# Mutating a minibinder against PTS glucose transporter subunit IIB

The target is PTS glucose transporter subunit IIB from an unclassified Mycoplasma, possibly a single domain of it.

Target sequence: MTKQMTKIIFLTIITLGFIWIKWNKEKKAKNTIYQSNKLPFKVEQLVSALGTKENIDNFEVKISRLVVTVKSNNKVDTEALKELKGVSGILLSSSKVSITLGEYANETLRQLEQQVK

Starting binder sequence: GDEYLPYFRELLEDIVDDNFDPNDTLEIIYKLDDDGYIYIDFNKKSIEFYDDDGSDKEELIESFKEVYKLLQ

Predicted starting complex, target first:
């Protein structure tokens, strides 16, 4: 890891630390967000972009994000995920993809449980 | 100015969780309201943004330049 990459990671951690403290104070006052019971995309499109159901090990919702554990990250089509209506952010790691769905997170989980589990 | 740092922080709050590990992150994509997006590639140590509607993106460009300096 280069010195420049270490500086970027350090700045990001400091920035997230400050935001994290502020966010936790606000979160204690507001624990729920509005959740939609309708999706602006077909859940089949999401499953395909994740590399089909065979690539999905697990999934859970954390507030406004769907966190999917995958077998192979190179089967995840992040361009397809980006194009889904209602998706505002994507974080791809070595074994997980976190998809920011906002008000659609809980209904996405419900439909995934019916199709994948 | 300093306006882009809160914008960058807000982006990270929308997509990171308690277990965010920048050493194990490959890429981040965040969609902007105007059909643009911010793309971060942790392997290439780069931040790019794409804006196709002509909105004021000067603050986003300055944020990218700051992060790019830290990559050097």
């Amino acid at each position: 890891m280069t010195k420049q990459m270490t500086k970027i990671i350090f700045l990001t951690i400091i920035t997230l630390g400050f935001i994290w403290i502020k966010w936790n104070k606000e979160k204690k006052a507001k624990n729920t967000i509005y959740q939609s019971n309708k999706l602006p995309f077909k859940v089949e499109q999401l499953v395909s972009a994740l590399g089909t159901k065979e690539n999905i090990d697990n999934f859970e919702v954390k507030i406004s994000r769907l966190v999917v554990t995958v077998k192979s990250n190179n089967k995840v089509d992040t361009e397809a995920l980006k194009e889904l209506k209602g998706v505002s952010g994507i974080l791809l790691s070595s074994s997980k993809v976190s998809i920011t769905l906002g008000e659609y997170a809980n209904e996405t989980l419900r439909q995934l449980e019916q199709q994948v589990k | 100015g300093d306006e882009y740092l809160p914008y960058f922080r807000e982006l990270l709050e929308d997509i990171v969780d308690d277990n965010f590990d920048p050493n194990d992150t490959l890429e981040i994509i965040y969609k902007l309201d105007d059909d643009g997006y911010i793309y971060i590639d942790f392997n290439k140590k780069s931040i790019e943004f794409y804006d196709d509607d002509g909105s004021d993106k000067e603050e986003l460009i300055e944020s990218f330049k700051e992060v790019y300096k830290l990559l050097q």

All structures and effects on binding described here came from computation, and none was measured in an experiment.

## N23F+D24N+K31G

This mutant was predicted to destabilize the complex severely relative to the starting binder, the first reference. In the binder's first strand, K31 had hydrogen bonded to the backbone of target K82, L84 and V87, which glycine has no side chain to reach. Binder loop residue D24 had bonded to target S94. The mutant could not be placed reliably, leaving its contacts unknown.

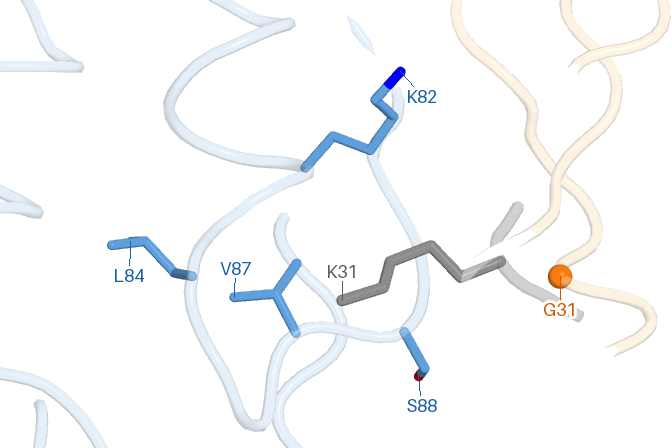
K31G overlaid on the reference pose near target K82, L84, V87 and S88, with the old side chain gray, the new orange and target residues blue. In every panel, a dashed line is a polar contact in that particular model; the discussion ignores those that don't recur across predictions.

## I15V+E27K+I28M+K31Y

Predicted affinity fell, and the binding mode became uncertain. The binder's first strand had contacted target T78 through E27 and target L91 through I28. Reversing the charge at 27, altering the shape at 28 or losing the K31 amine could each have contributed.

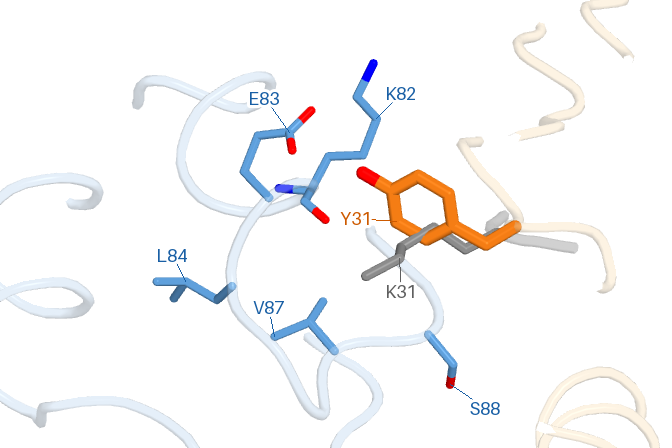
K31Y overlaid on the reference pose beside target K82, V87 and S88.

## I29A+F42T

The pair was predicted to be deleterious and yielded no dependable pose. Binder I29 had rested against target K82 and I90, a surface alanine is probably too short to cover. Binder F42 had no stable target contact.

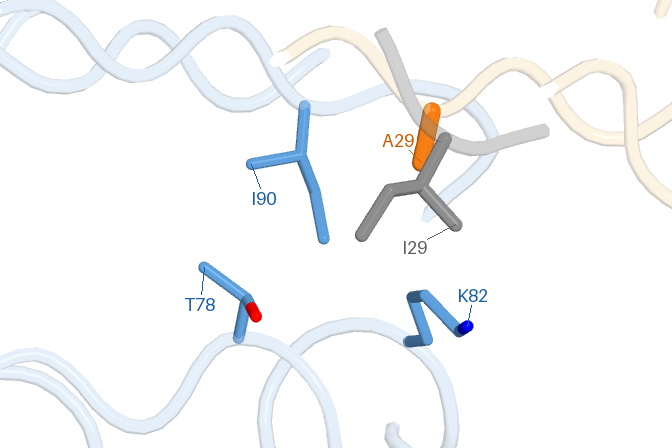
I29A with target T78, K82 and I90.

## P22S+L26I+K31V+L71M

Predicted affinity dropped sharply. Binder L26 and K31 had paired through their backbones with target L92 and S88. Isoleucine and valine generally suit strands, so the lost lysine amine or altered side-chain fit seemed likelier causes, though the pose was too uncertain to tell.

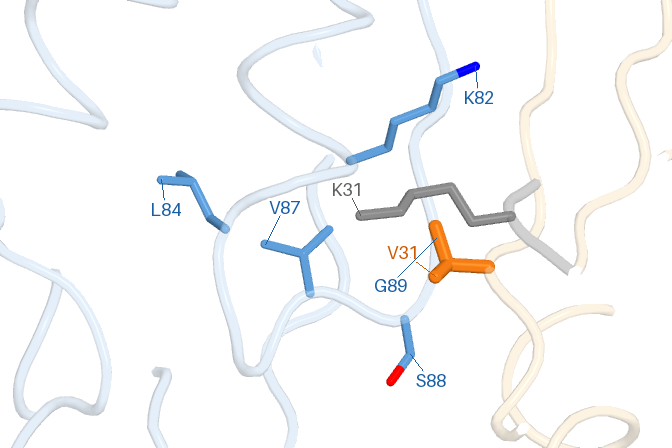
K31V with target K82, V87, S88 and G89.

## L12P+I15E+K31L+L70I

These mutations were predicted to be highly damaging, and no convincing complex emerged. Leucine could not reproduce the side-chain hydrogen bonds of binder K31. Proline may also have disrupted the binder's first helix, while I15E put a charge where isoleucine had grazed target L91.

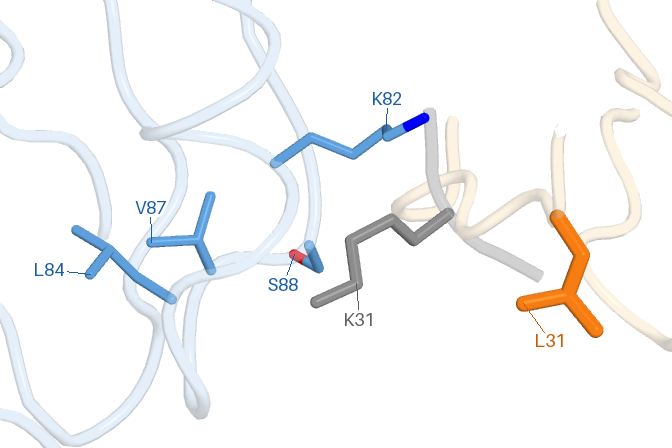
K31L overlaid on the reference pose near target K82, L84, V87 and S88.

## D18L+F42Y+V67A+L71F

This combination was predicted to destabilize the complex, whose geometry was left in doubt. None of these binder positions had consistently touched the target, so the contacts offered no explanation.

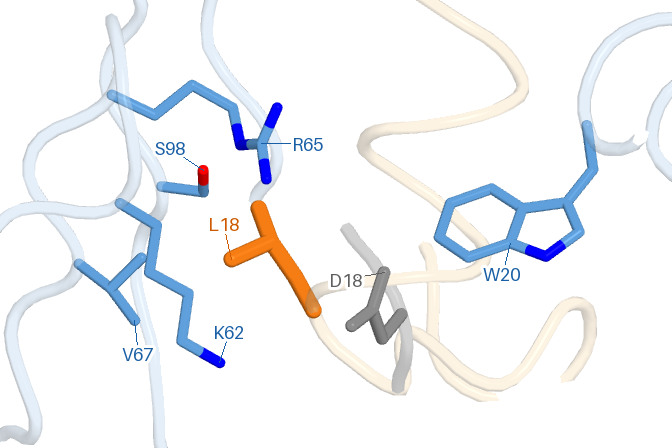
D18L overlaid on the reference pose near target K62, R65 and S98.

## I28L+Y37I+K45P+L71M

A large loss of affinity was predicted, without a trustworthy pose. Binder Y37, in the second strand, had lain against target K82, and isoleucine lacks its flat face. I28L reshaped a contact with target L91, and proline may have distorted the binder's third strand.

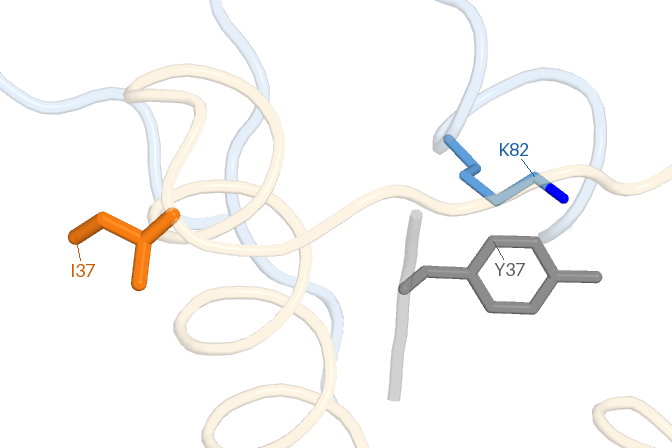
Y37I overlaid on the reference pose beside target K82.

## E13Q+L70E

Predicted affinity declined, and the mutant found no well-defined placement. Neither helical binder residue had a persistent target contact. Replacing leucine with a charge might have disturbed the binder's own packing.

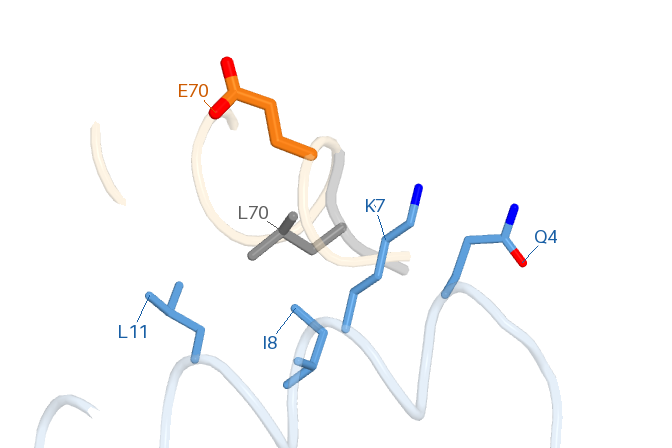
L70E overlaid on the reference pose near target Q4, K7, I8 and L11.

## R9Q+E13M+N23E+K31A

The mutant was predicted to be strongly deleterious, with an unresolved binding mode. Of these binder residues, only K31 had steadily engaged the target. That made its truncation the leading suspect, although it was not tested alone.

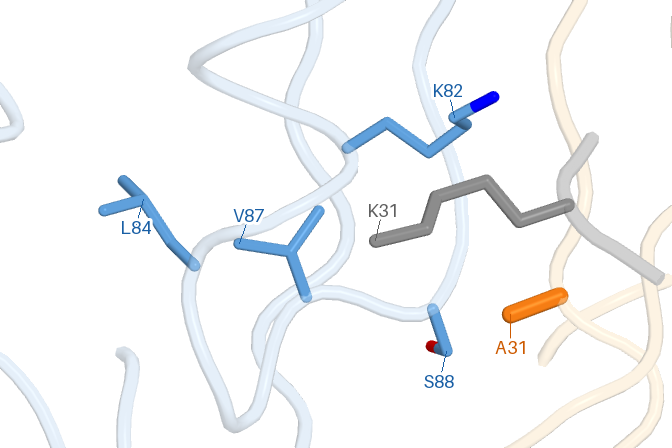
K31A with target K82, L84, V87 and S88.

## E13Q+I15V+D24T+K31E

Predicted affinity fell steeply, and no pose was credible. Glutamate at binder position 31 would set a negative charge near target backbone oxygens that had probably accepted the lysine's hydrogen bonds. D24T also altered the partner of target S94.

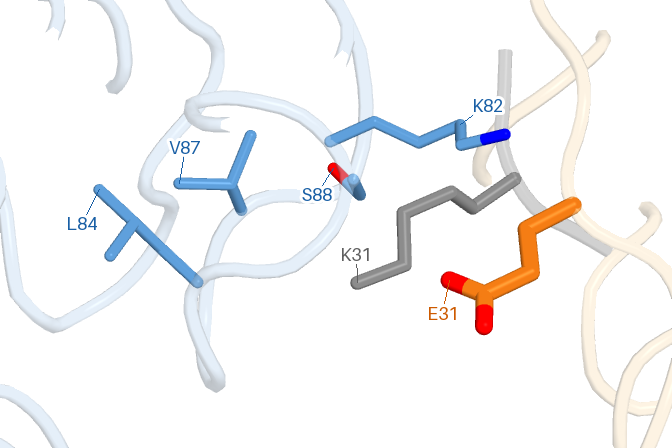
K31E overlaid on the reference pose near target K82, L84, V87 and S88.

## R9K+D18K

These two mutations were predicted to be damaging and left the binder's placement unclear. Neither position had held a lasting target contact, so the cause was not evident. The starting binder remained the reference.

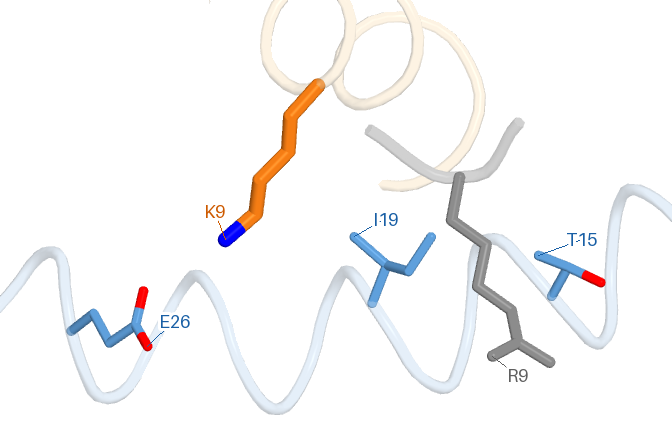
R9K overlaid on the reference pose near target T15, I19 and E26.

## D14Q+D21N+E27L+D33E

This mutant was predicted to stabilize the complex and became the reference. It adopted a different pose, in which binder Q14 hydrogen bonded to target T100, a residue the aspartate had only brushed. Binder L27 gave up the glutamate's hydrogen bond to target T78 but still touched it and kept the backbone pairing with target L92. Binder N21 and E33 made no steady contacts. Removing negative charge beside the interface may have helped, but no mutation was isolated.

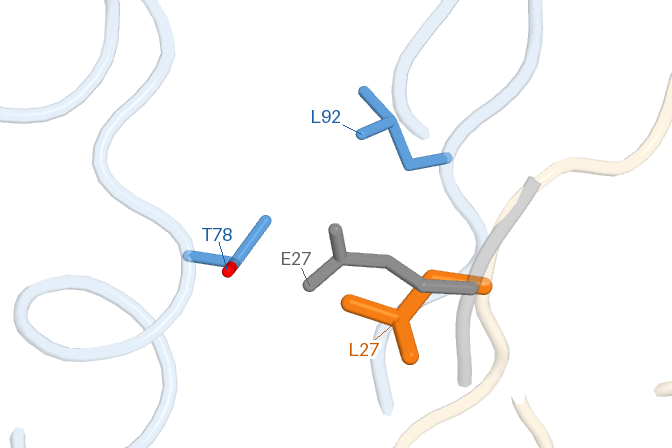
E27L with target T78 and L92.

## Y37W+K65E

Predicted affinity rose, and both mutations were carried forward, again with a new pose. Binder Y37 had contacted target K82, whereas W37 also reached target S88, plausibly through its larger ring. Binder position 65 stayed off the interface, though an indirect charge effect remained possible.

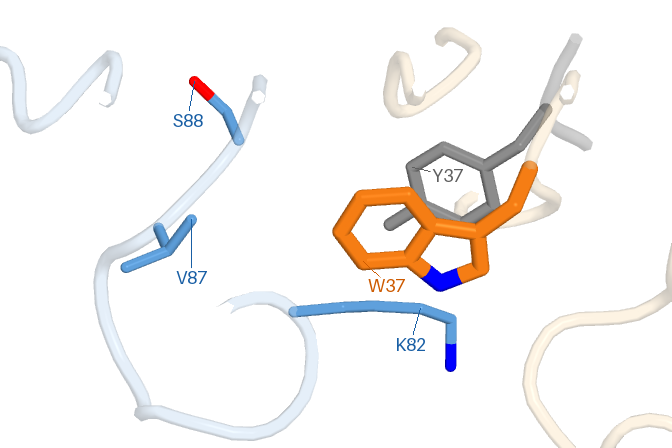
Y37W with target K82, V87 and S88, the old binder overlaid on the new pose.

## I29S+F49I

The pair was predicted to destabilize the complex greatly. Binder S29 kept the backbone bond to target I90 but lost isoleucine's packing against it, and I49 lost phenylalanine's contact with target F10. As the pose shifted, binder L11 left target I14, binder I38 left target F10, and binder Y39 switched its hydrogen bond from target E79 to K82. Reduced hydrophobic contact was the likely cause.

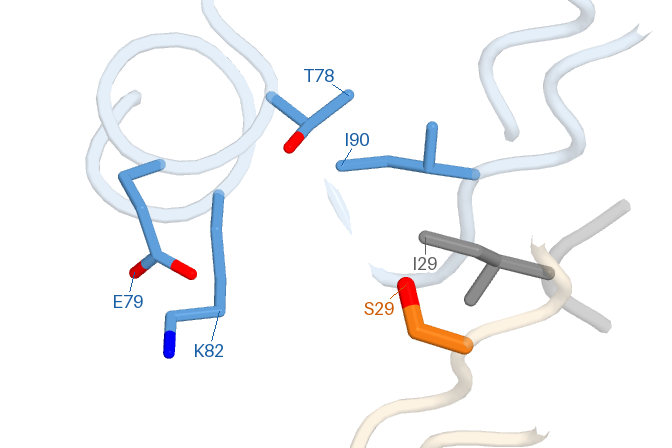
I29S with target T78, E79, K82 and I90.

## N19A+L26F+I29L+L60M

Together these were predicted to be neutral, and the reference stood. Binder F26 added target S94 to its contacts and L29 added target K82, both keeping their backbone pairing. In the shifted pose, however, binder L11 and I38 lost target I14 and F10, respectively. Gains and losses may have cancelled.

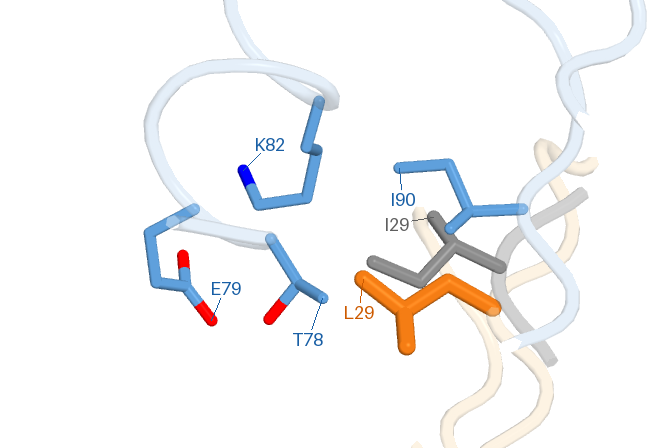
I29L with target T78, E79, K82 and I90.

## F8W+Y30H

This mutant was predicted to be highly advantageous and became the new reference. In the binder's first helix, F8 had touched target I14, while W8 spread across target F10, I13 and I14, a greasy helical patch suited to a broad ring. Binder Y30 had only skimmed target S88 and G89; the smaller H30 settled against both and hydrogen bonded to the S88 backbone.

The pose shifted, bringing binder Y7 and E10 to target S88 and binder V16 to target F18, while binder L11 left target I14. Either mutation, or both, could have driven the gain.

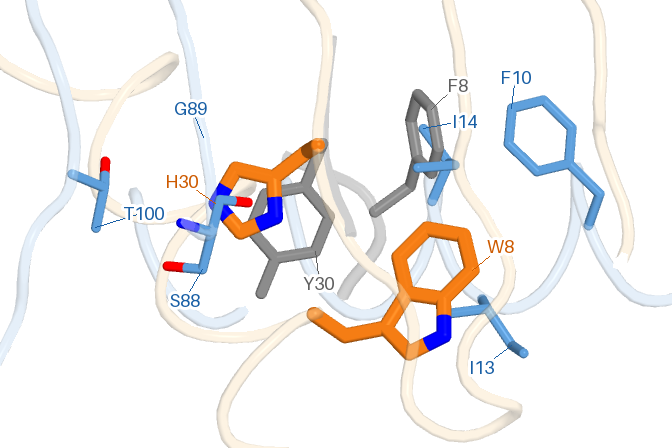
F8W and Y30H with target F10, I13, I14, S88 and G89, the old binder overlaid on the new pose.

## N19G+F20M

Predicted affinity fell substantially. Binder loop residue F20 had leaned on target L91, and in a different pose M20 also reached target S93, K96, V97 and S98. These extra contacts did not explain the loss; glycine and a flexible methionine may have loosened the loop.

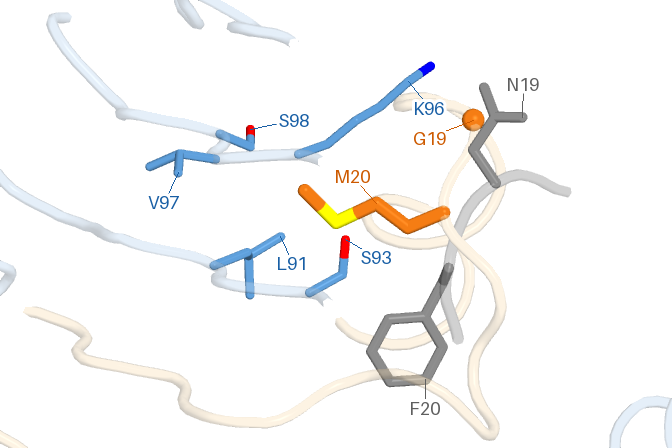
N19G and F20M with target L91, S93, K96 and S98, the old binder overlaid on the new pose.

## L26V+V67A

These mutations were predicted to be severely deleterious. Binder V26 retained leucine's contacts with target L92 and S93, but A67, in the second helix, no longer reached target F10. The pose shifted, separating binder Y7 and E10 from target S88 and binder Q14 from target R65. Shortened hydrophobic side chains probably supported the interface less well.

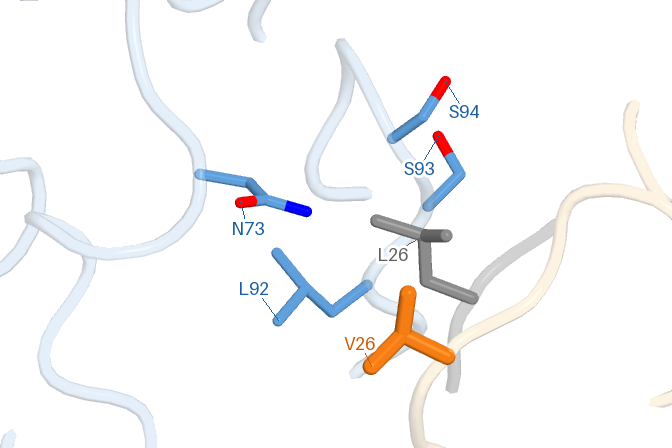
L26V with target L92, S93 and S94.

## T25F+W37F+I47M+S63Y

The mutant was predicted to be very damaging and could not be positioned with confidence. W37F shrank the binder ring that had spanned target K82 and S88, and I47M altered a contact with target F10. T25F and S63Y added bulk near target L91 and L11, respectively, possibly crowding the interface.

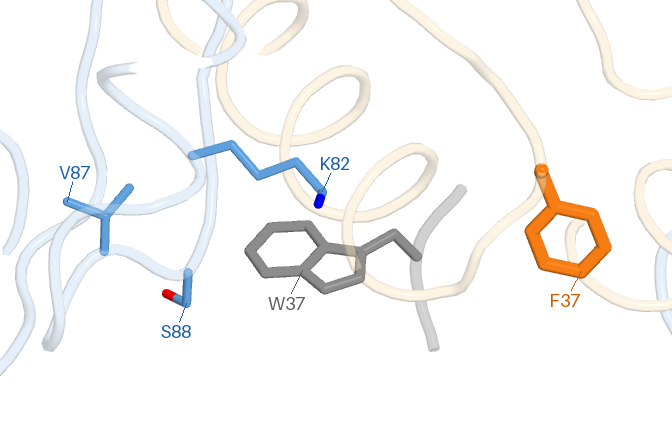
W37F overlaid on the reference pose beside target K82, V87 and S88.

## The best design

The best binder was the F8W+Y30H mutant, carrying F8W+D14Q+D21N+E27L+Y30H+D33E+Y37W+K65E in all. Its predicted affinity was far above the starting binder's, and its interface was modelled with confidence.

Final binder sequence: GDEYLPYWRELLEQIVDDNFNPNDTLLIIHKLEDDGWIYIDFNKKSIEFYDDDGSDKEELIESFEEVYKLLQ

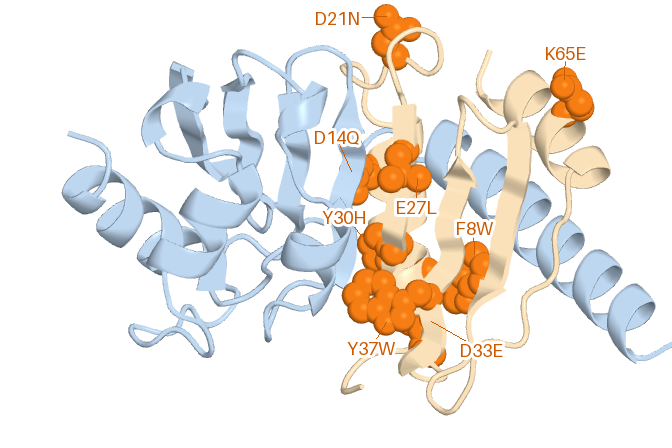
The final complex, with the target pale blue, the binder pale orange and the mutated side chains as orange spheres.

## What the predictions favored

The predictions favored a binder strand paired with the target's: binder L27 and L26 with target L92, I29 with I90, and K31 with S88. Along it, they preferred a sizeable hydrophobic side chain at 29, a compact hydrogen-bonding ring at 30 and lysine at 31. Nearby, binder W37 covered target K82 and S88, and binder F20, T25 and I28 met target L91. Polar links joined binder D17 to target R65, binder D24 to target S94 and binder Y39 to target E79.

They also favored hydrophobic cover for the target's helical surface. Binder W8, I38, I47, F49 and V67 surrounded target F10, while binder I15, V16, L70 and L71 met target F18.

The changes to avoid, judging by the predictions, were replacing binder K31, shrinking positions 29, 37, 49 or 67, putting proline in helices or strands, and making the loop at 19 and 20 more flexible. Since mutations always came in groups, each of these preferences remained an inference.